User: How does this minibinder sit on spectinomycin 9-adenylyltransferase?

Starting design: MTEAMVRFLEMLAAMTEEQLEELLRRVRASGKASEEIHQAVFKAYRYKRAGRPVLPWRLLRDY

Target: MNIQPHISDHAYKLKGITELFQTVLEDNLVGIYLHGSLAMGGFNPEQSDIDLLIVVQDAISQQLKLDIAQKLLIVEEDLIYGNGLELSILLQKDINPFVYTTPFEFHYSAHHREKYRTDTHYICGGDTDTDIAAHIFVTYQRGLTLYGKQISAVFAPIDPHLYIQSLLLDIEHVSTDIIDSPVYYTLNLCRILLFLQEHTVSSKKEGGEWGISALPSTYSELIRACLDMYSGSIDDPRLEPVQLQAFAEYMVNEIQQ

Co-folded model of the target and the binder:
């Protein structure tokens, strides 16, 4: 396997995070899996989270969850730029065979950071999350094993319908919504159609690049402008509402076939 | 993430489908809400309509 340059740039930070979990979870730890933009090559070190799934064999105690939260606050402050860590700790029995509305033992994100810091009894865990299905699907296709058993040995294949359902929900009102959020919807329409046609999970950057090469050339300038805005290369893509609506109508028709 | 944004996302998760639909109309009519605000409100509304749990920390999720 080729080492991707952007992964090697973060190896020190990832090592610190994986060592934390190895130390506190010991033989209960099945594996640690990277997903999201860092795994797919779209990571911005000043803005992006590091996205992880941690798999354990047996439930972890309330006291261990409190200890993990406090240790993550320290590790995140010392090692990570931008938005920080987003992670869930999952039981192996809930992901293979897969349980939809997936239970999670513990969750940590930028949203929870202040609560964990100021309330030493606070725990986010012991609940269910329907977005974990999509995260596992992405992990199965594009994720990286940072520690432990290989992805294919730990995760069951997810029914693609659950991923498609999430994608289609995001664009339910896209013909109107694209005017208010043109970069987001233009690139996500490309990502969705790419997945439906080629079964490829993609980043927004990859989806847009595919769109330029695969879609009618009349849309290339629109998509390029959105890619340039997304990367920070321009501030104003100068996109006309008629142009955006025409693109959305075209893409919805393609997606619905 | 600012504390104000955290509270906003938690408010969205607690709102009914009807409240979210009305908020979505107001956000669209304003024409001045950030892309993040649009995404959070749209996602909360769509999840509530679909009968899915609305988890505040998922409302600004990036794939």
């Amino acid at each position: 396997m080729n080492i991707q340059p952007h992964i090697s740039d973060h190896a020190y930070k990832l090592k610190g995070i994986t060592e934390l979990f190895q130390t506190v979870l010991e033989d209960n730890l099945v594996g640690i899996y990277l997903h999201g933009s860092l795994a797919m090559g779209g990571f911005n070190p000043e803005q992006s989270d590091i996205d992880l799934l941690i798999v354990v064999q047996d439930a972890i105690s309330q006291q261990l969850k409190l200890d993990i939260a406090q240790k993550l606050l320290i590790v995140e402050e010392d090692l990570i730029y931008g938005n920080g860590l987003e992670l869930s700790i999952l039981l192996q029995k809930d992901i293979n065979p897969f349980v939809y509305t997936t239970p999670f033992e513990f969750h940590y994100s930028a949203h929870h950071r202040e609560k964990y810091r100021t309330d030493t009894h606070y725990i986010c865990g012991g609940d269910t999350d329907t977005d974990i299905a999509a995260h596992i699907f992405v992990t199965y296709q594009r994720g990286l094993t940072l520690y432990g058993k290989q992805i294919s040995a730990v995760f069951a294949p997810i029914d693609p319908h659950l991923y498609i359902q999430s994608l289609l929900l995001d664009i339910e009102h896209v013909s109107t919504d694209i005017i208010d959020s043109p970069v987001y919807y233009t690139l996500n329409l490309c990502r969705i159609l790419l997945f439906l046609q080629e079964h490829t999970v993609s980043s927004k950057k990859e989806g847009g690049e595919w769109g330029i090469s695969a879609l009618p050339s009349t849309y290339s300038e629109l998509i390029r402008a959105c890619l340039d805005m997304y990367s920070g290369s321009i501030d104003d893509p100068r996109l006309e509402p008629v142009q955006l609506q025409a693109f959305a109508e075209y893409m919805v028709n393609e997606i619905q076939q | 993430m600012t504390e104000a944004m955290v509270r906003f996302l938690e408010m969205l998760a607690a709102m009914t489908e009807e409240q979210l639909e009305e908020l979505l109309r107001r956000v669209r009519a304003s024409g001045k809400a950030s892309e993040e605000i649009h995404q959070a409100v749209f996602k909360a509304y769509r999840y509530k309509r679909a009968g899915r749990p609305v988890l505040p920390w998922r409302l600004l999720r990036d794939y």

Expert: The binder's first helix rests against target His111, while its third helix faces an acidic stretch that includes target Asp131, Glu172 and Asp177. In the binder's C-terminal loop, Trp57 nestles among target Phe104, His107, His111, His112 and Cys124. All structures and outcomes here are computed predictions, not experimental measurements.

User: With that as the parent sequence, what does P56K do?

Expert: It is computed to be strongly unfavorable. Binder Pro56 lies against target His111, and with lysine there is no reliable bound pose. Proline's rigidity may hold the loop in shape.

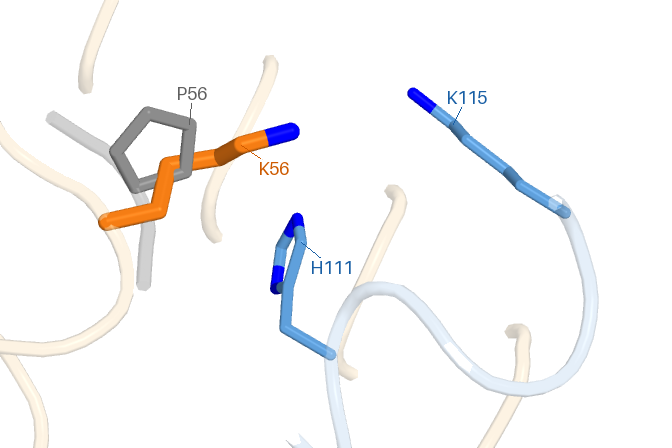
P56K overlaid on the parent's pose near target His111 and Lys115, with the old side chain gray, the new orange and target residues blue. These views use one predicted model apiece and draw its polar contacts as dashes; the description keeps to bonds found in a majority of the models.

User: And E35D/W57S?

Expert: This pair is computed to be very unfavorable. Binder Glu35 had hydrogen-bonded to the backbone of target Tyr184, and Trp57 had filled the histidine-rich pocket. The variant cannot be placed confidently. Losing the large ring is a plausible cause, though the trial does not isolate it.

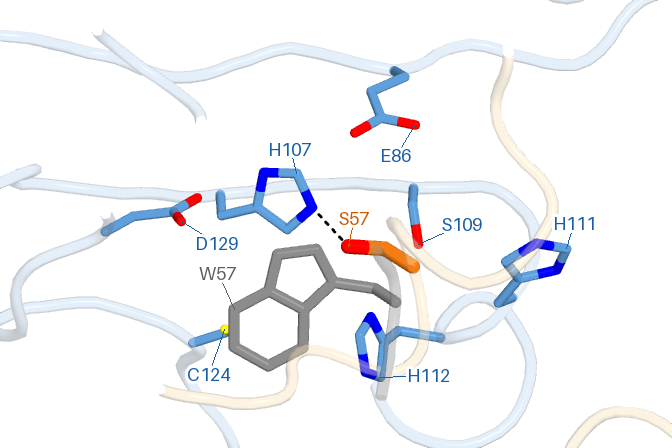
W57S among target His107, His111, His112 and Cys124.

User: What about Y47N/D62L?

Expert: The computed effect is heavily unfavorable. In the parent, binder Tyr47 hydrogen-bonds to target Asp131, and binder Asp62 pairs with target Lys204. Asparagine has less reach, leucine has no charge, and no dependable pose emerges.

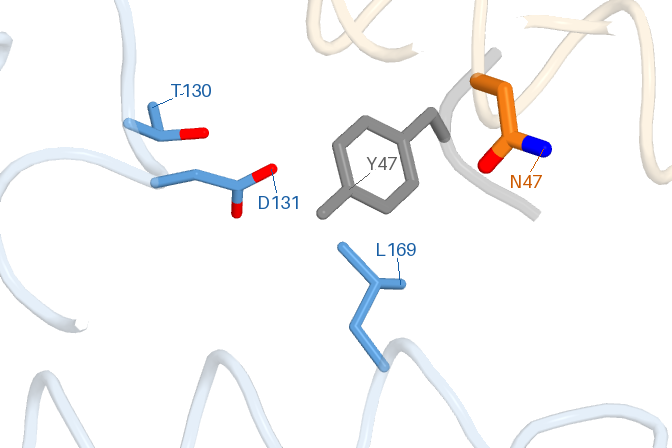
Y47N beside target Thr130, Asp131 and Leu169.

User: How does E10D/F42V/Y47K fare?

Expert: It is computed to be highly unfavorable. Binder Glu10, Phe42 and Tyr47 had met target His111, Asp177 and Asp131, respectively. With the new placement uncertain, the contacts cannot single out a cause.

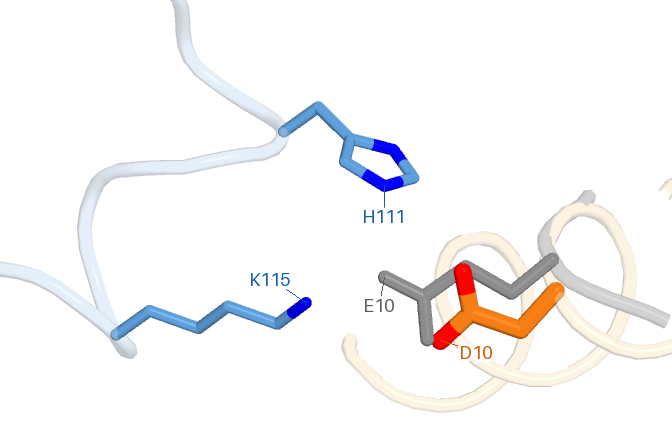
E10D overlaid on the parent's pose near target His111 and Lys115.

User: What happens with Q39R?

Expert: Q39R is computed to be favorable and joins the parent sequence. On the binder's third helix, arginine leans against target Tyr184 as glutamine did. Its positive charge may suit the acidic surroundings, but no new salt bridge explains the gain.

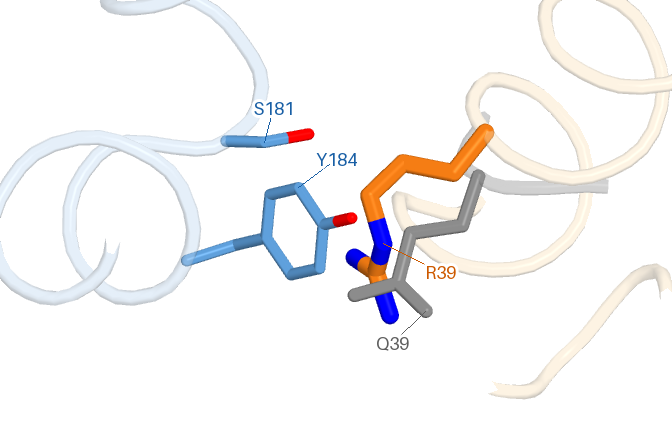
Q39R beside target Ser181 and Tyr184.

User: And R58Y?

Expert: That mutation is computed to be unfavorable. In the binder's loop, Arg58 forms salt bridges with target Glu86 and Asp129. Tyrosine hydrogen-bonds to that aspartate and touches target His107 and His135, which apparently does not make up for the missing charge.

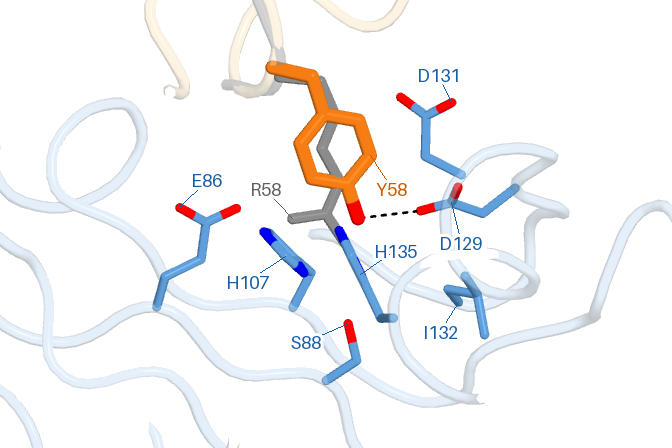
R58Y among target Glu86, His107, Asp129 and His135.

User: What does R28N/E35R/Y63R do?

Expert: The combination is computed to be sharply unfavorable. It removes binder Arg28's salt bridge to target Asp177, reverses a charge beside target Asp180, and takes the terminal ring away from target Val138. No trustworthy pose remains to separate these effects.

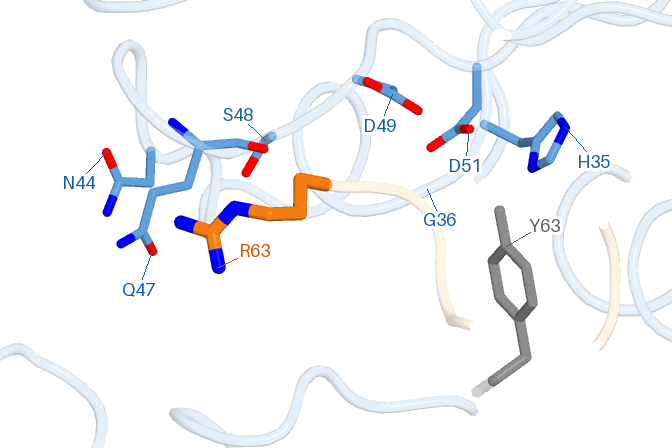
Y63R overlaid on the parent's pose near target His35, Asp49 and Asp51.

User: How about R52L/R61Y/Y63E?

Expert: These are computed to be strongly unfavorable together. Binder Leu52 loses arginine's salt bridge to target Asp131 and hydrogen bonds to Thr130 and Ser166. Binder Tyr61 trades salt bridges for a hydrogen bond to target Asp51 and ring contacts, while binder Glu63 only grazes the surface. The loop seems less well anchored.

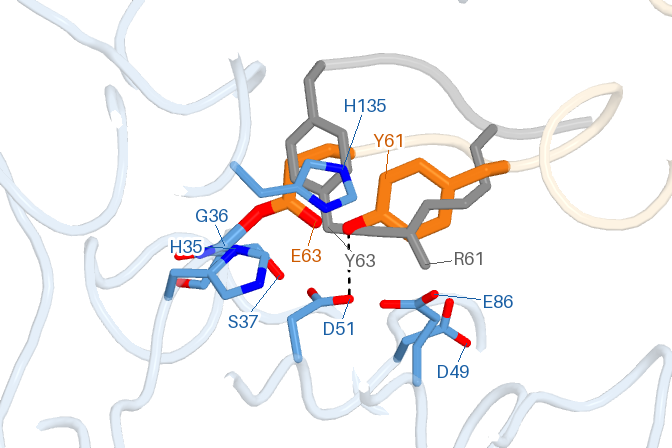
Y63E and R61Y near target His35, Asp51, Glu86 and His135, with the parent overlaid on the new pose.

User: And R39E/F42Y?

Expert: The computed result is very unfavorable. Binder Arg39 and Phe42 had rested on target Tyr184 and His173, and the variant finds no convincing placement. Glutamate may be repelled by nearby target acids, although the added hydroxyl could also matter.

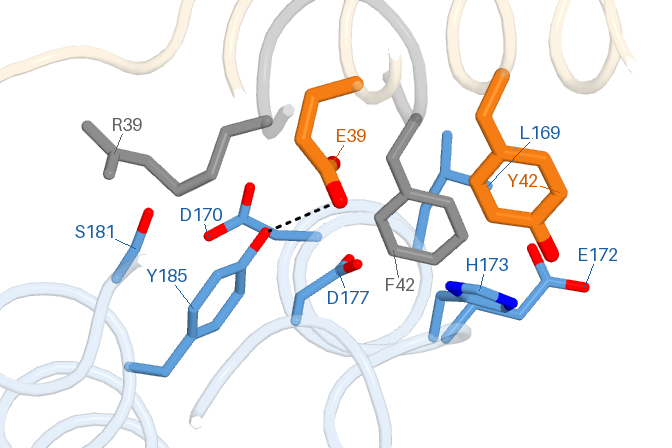
F42Y and R39E near target His173, Asp177 and Ser181.

User: What does Y63R do alone?

Expert: Alone, it is computed to be unfavorable. The binder's last residue keeps its backbone hydrogen bond to target Arg191 but leaves Val138 for salt bridges with target Asp131 and Asp170. Binder Arg52 and Asp62 lose hydrogen bonds, so the new pairing may come at its neighbors' expense.

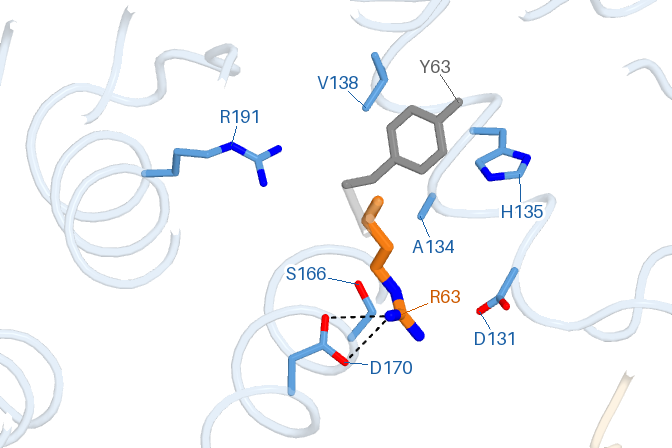
Y63R among target Asp131, Val138, Asp170 and Arg191.

User: What about E35D/D62R?

Expert: This trial is computed to be highly unfavorable. It shortens the side chain beside target Ser181 and puts a positive charge where binder Asp62 paired with target Lys204. Repulsion is plausible, but the pose is too uncertain to show it.

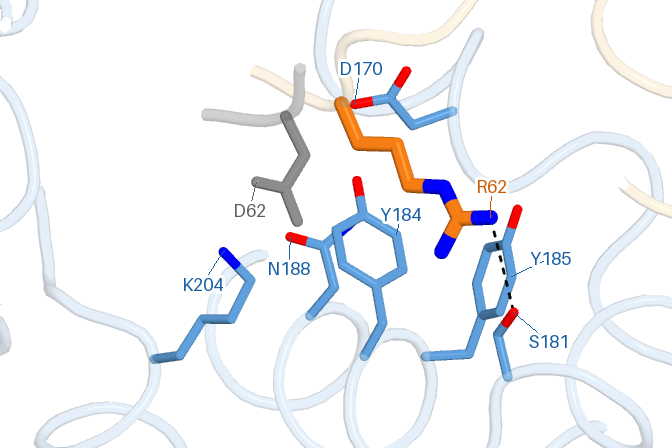
D62R near target Tyr184, Asn188 and Lys204.

User: How does V6L fare?

Expert: V6L is computed to be strongly unfavorable. Either side chain touches target His111 from the first helix, but binder Met1 and Pro53 lose their contacts with target His111 and Thr130. Leucine's extra bulk may nudge the binder out of position.

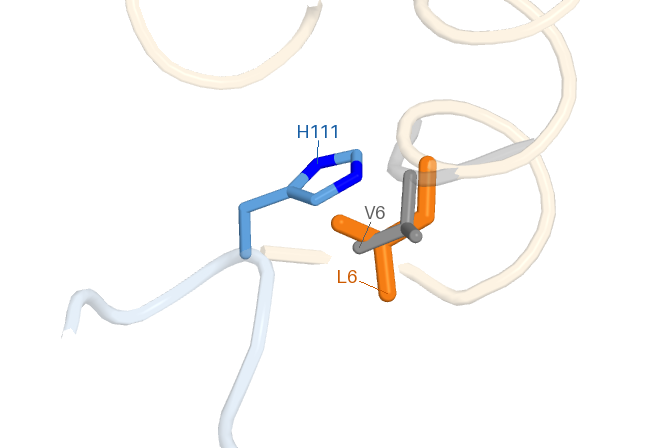
V6L beside target His111.

User: And L55Q/Y63S?

Expert: Together they are computed to be very unfavorable. Binder Gln55 exchanges contact with target Asp129 for a hydrogen bond to the Thr128 backbone. Binder Ser63 bonds to target Asp170, giving up Val138 and Arg191. The new polar links may not repay the lost packing.

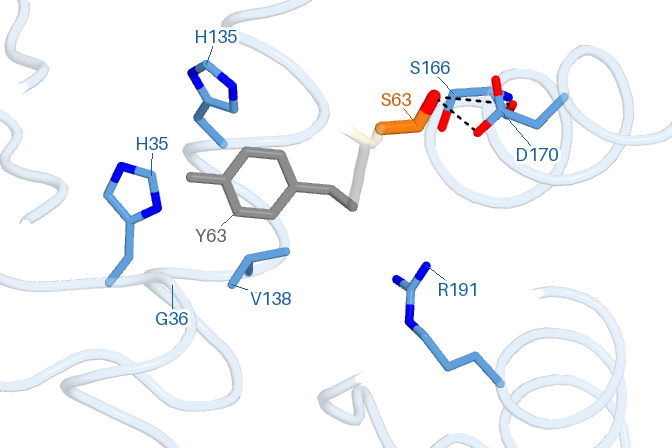
Y63S near target Val138, Ser166, Asp170 and Arg191.

User: What happens with V6E?

Expert: Its computed effect is heavily unfavorable. Glutamate still touches target His111, so the contacts do not explain the drop. Given the leucine result, this position may need valine's compact shape.

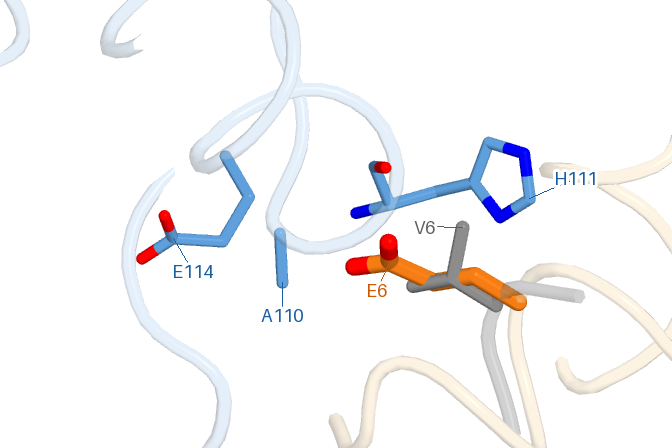
V6E beside target Ala110, His111 and Glu114.

User: What about R39Y/W57L?

Expert: The pair is computed to be sharply unfavorable. The binder loses a charge beside target Tyr184, along with the indole that fills the pocket and hydrogen-bonds to target His107. No reliable pose results. As with serine earlier, leucine may be too small, but neither was tried alone.

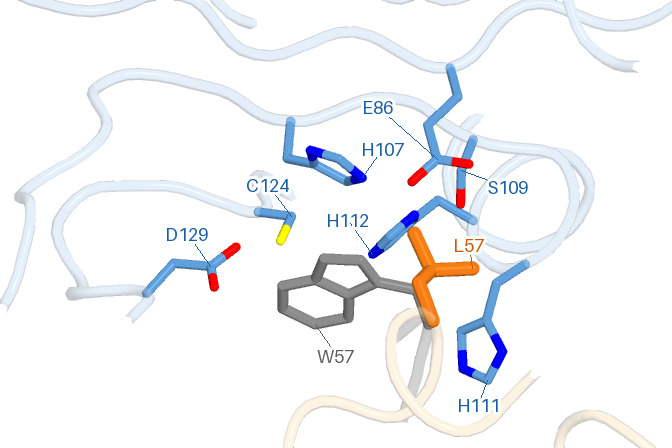
W57L overlaid on the parent's pose among target His107, His111, His112 and Cys124.

User: How does E10D/R61Y do?

Expert: It is computed to be favorable, and both mutations enter the parent sequence. Binder Asp10 keeps the hydrogen bond to target His111 and adds a salt bridge to Lys115 that the parent lacked. Binder Tyr61 replaces salt bridges to target Asp51 and Glu86 with a hydrogen bond to Asp51 and packing against Glu86 and His135. Either could drive the gain, and their earlier setbacks may reflect the accompanying mutations.

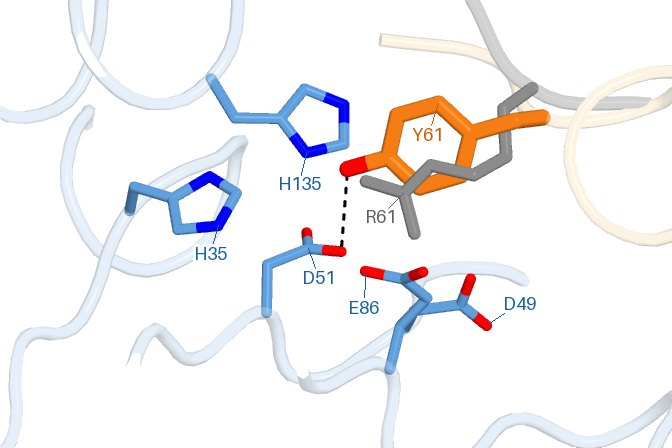
R61Y among target Asp51, Glu86 and His135.

User: And E36P/F42A/L55H?

Expert: This set is computed to be favorable and is carried forward. Binder His55 retains leucine's contact with target Asp129 and adds a hydrogen bond to the Thr128 backbone. Binder position 36 has no steady contact before or after, and Ala42 gives up target His173, which binder Tyr45 now meets. Binder Arg28 also gains a salt bridge to target Asp180. The helices may settle better, but no single mutation can take the credit.

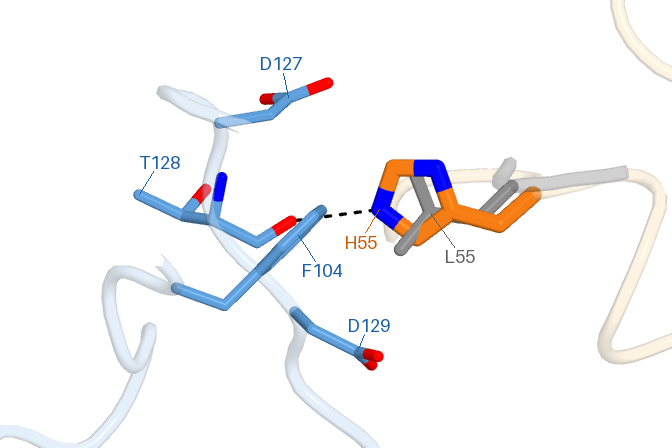
L55H beside target Phe104, Thr128 and Asp129.

User: What does R28Y/R58E do?

Expert: The computed outcome is unfavorable. Binder Tyr28 hydrogen-bonds to target Asp177 in place of arginine's salt bridges, and binder Glu58 brings negative charge close to target Glu86, Asp129 and Asp131. Both probably worsen the charge match.

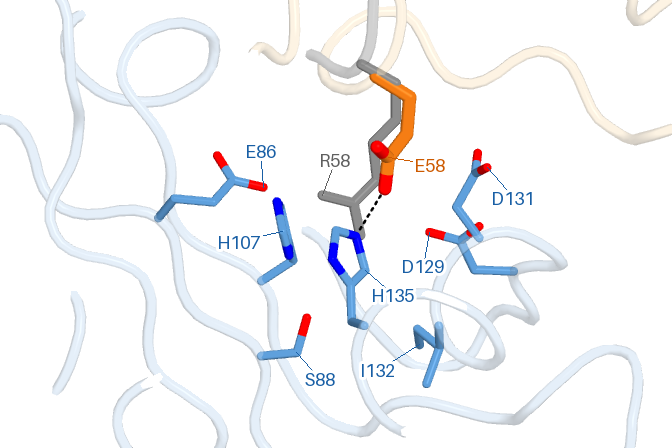
R58E among target Glu86, Asp129 and Asp131.

User: Which design is best overall, and what does this target want?

Expert: The best carries E10D/E36P/Q39R/F42A/L55H/R61Y and is computed to be far more favorable than the start, with a confidently predicted interface.

Final design: MTEAMVRFLDMLAAMTEEQLEELLRRVRASGKASEPIHRAVAKAYRYKRAGRPVHPWRLLYDY

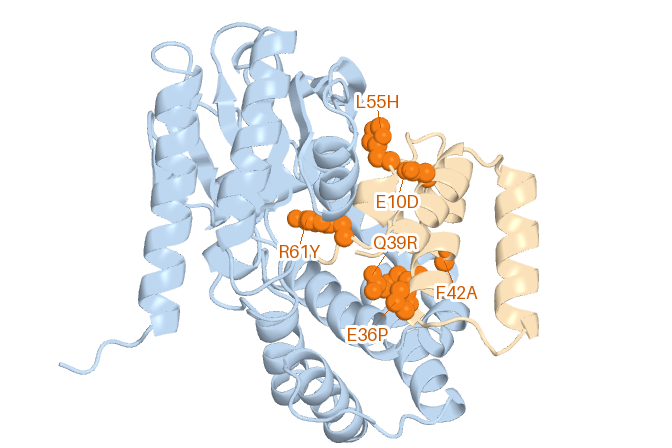
The final complex, with the target pale blue, the binder pale orange and side chains that differ from the start as orange spheres.

The predictions favor arginines facing the target's acidic patches, at binder positions 28, 46, 49, 52 and 58, plus Arg39 against target Tyr184. Single mutations support this directly only at 39 and 58. Acids suit binder positions 10 and 62, opposite target Lys115 and Lys204.

Around target His111, they favor the binder's compact Val6, rigid Pro56 and large aromatic Trp57. Rings that both pack and hydrogen-bond suit binder positions 47, 55, 61 and 63, although much of that evidence comes from combined mutations.

They argue against longer side chains at binder position 6, lysine at 56, shrinking Trp57, removing or reversing the charges at 58 and 62, and replacing Tyr63, even for new salt bridges.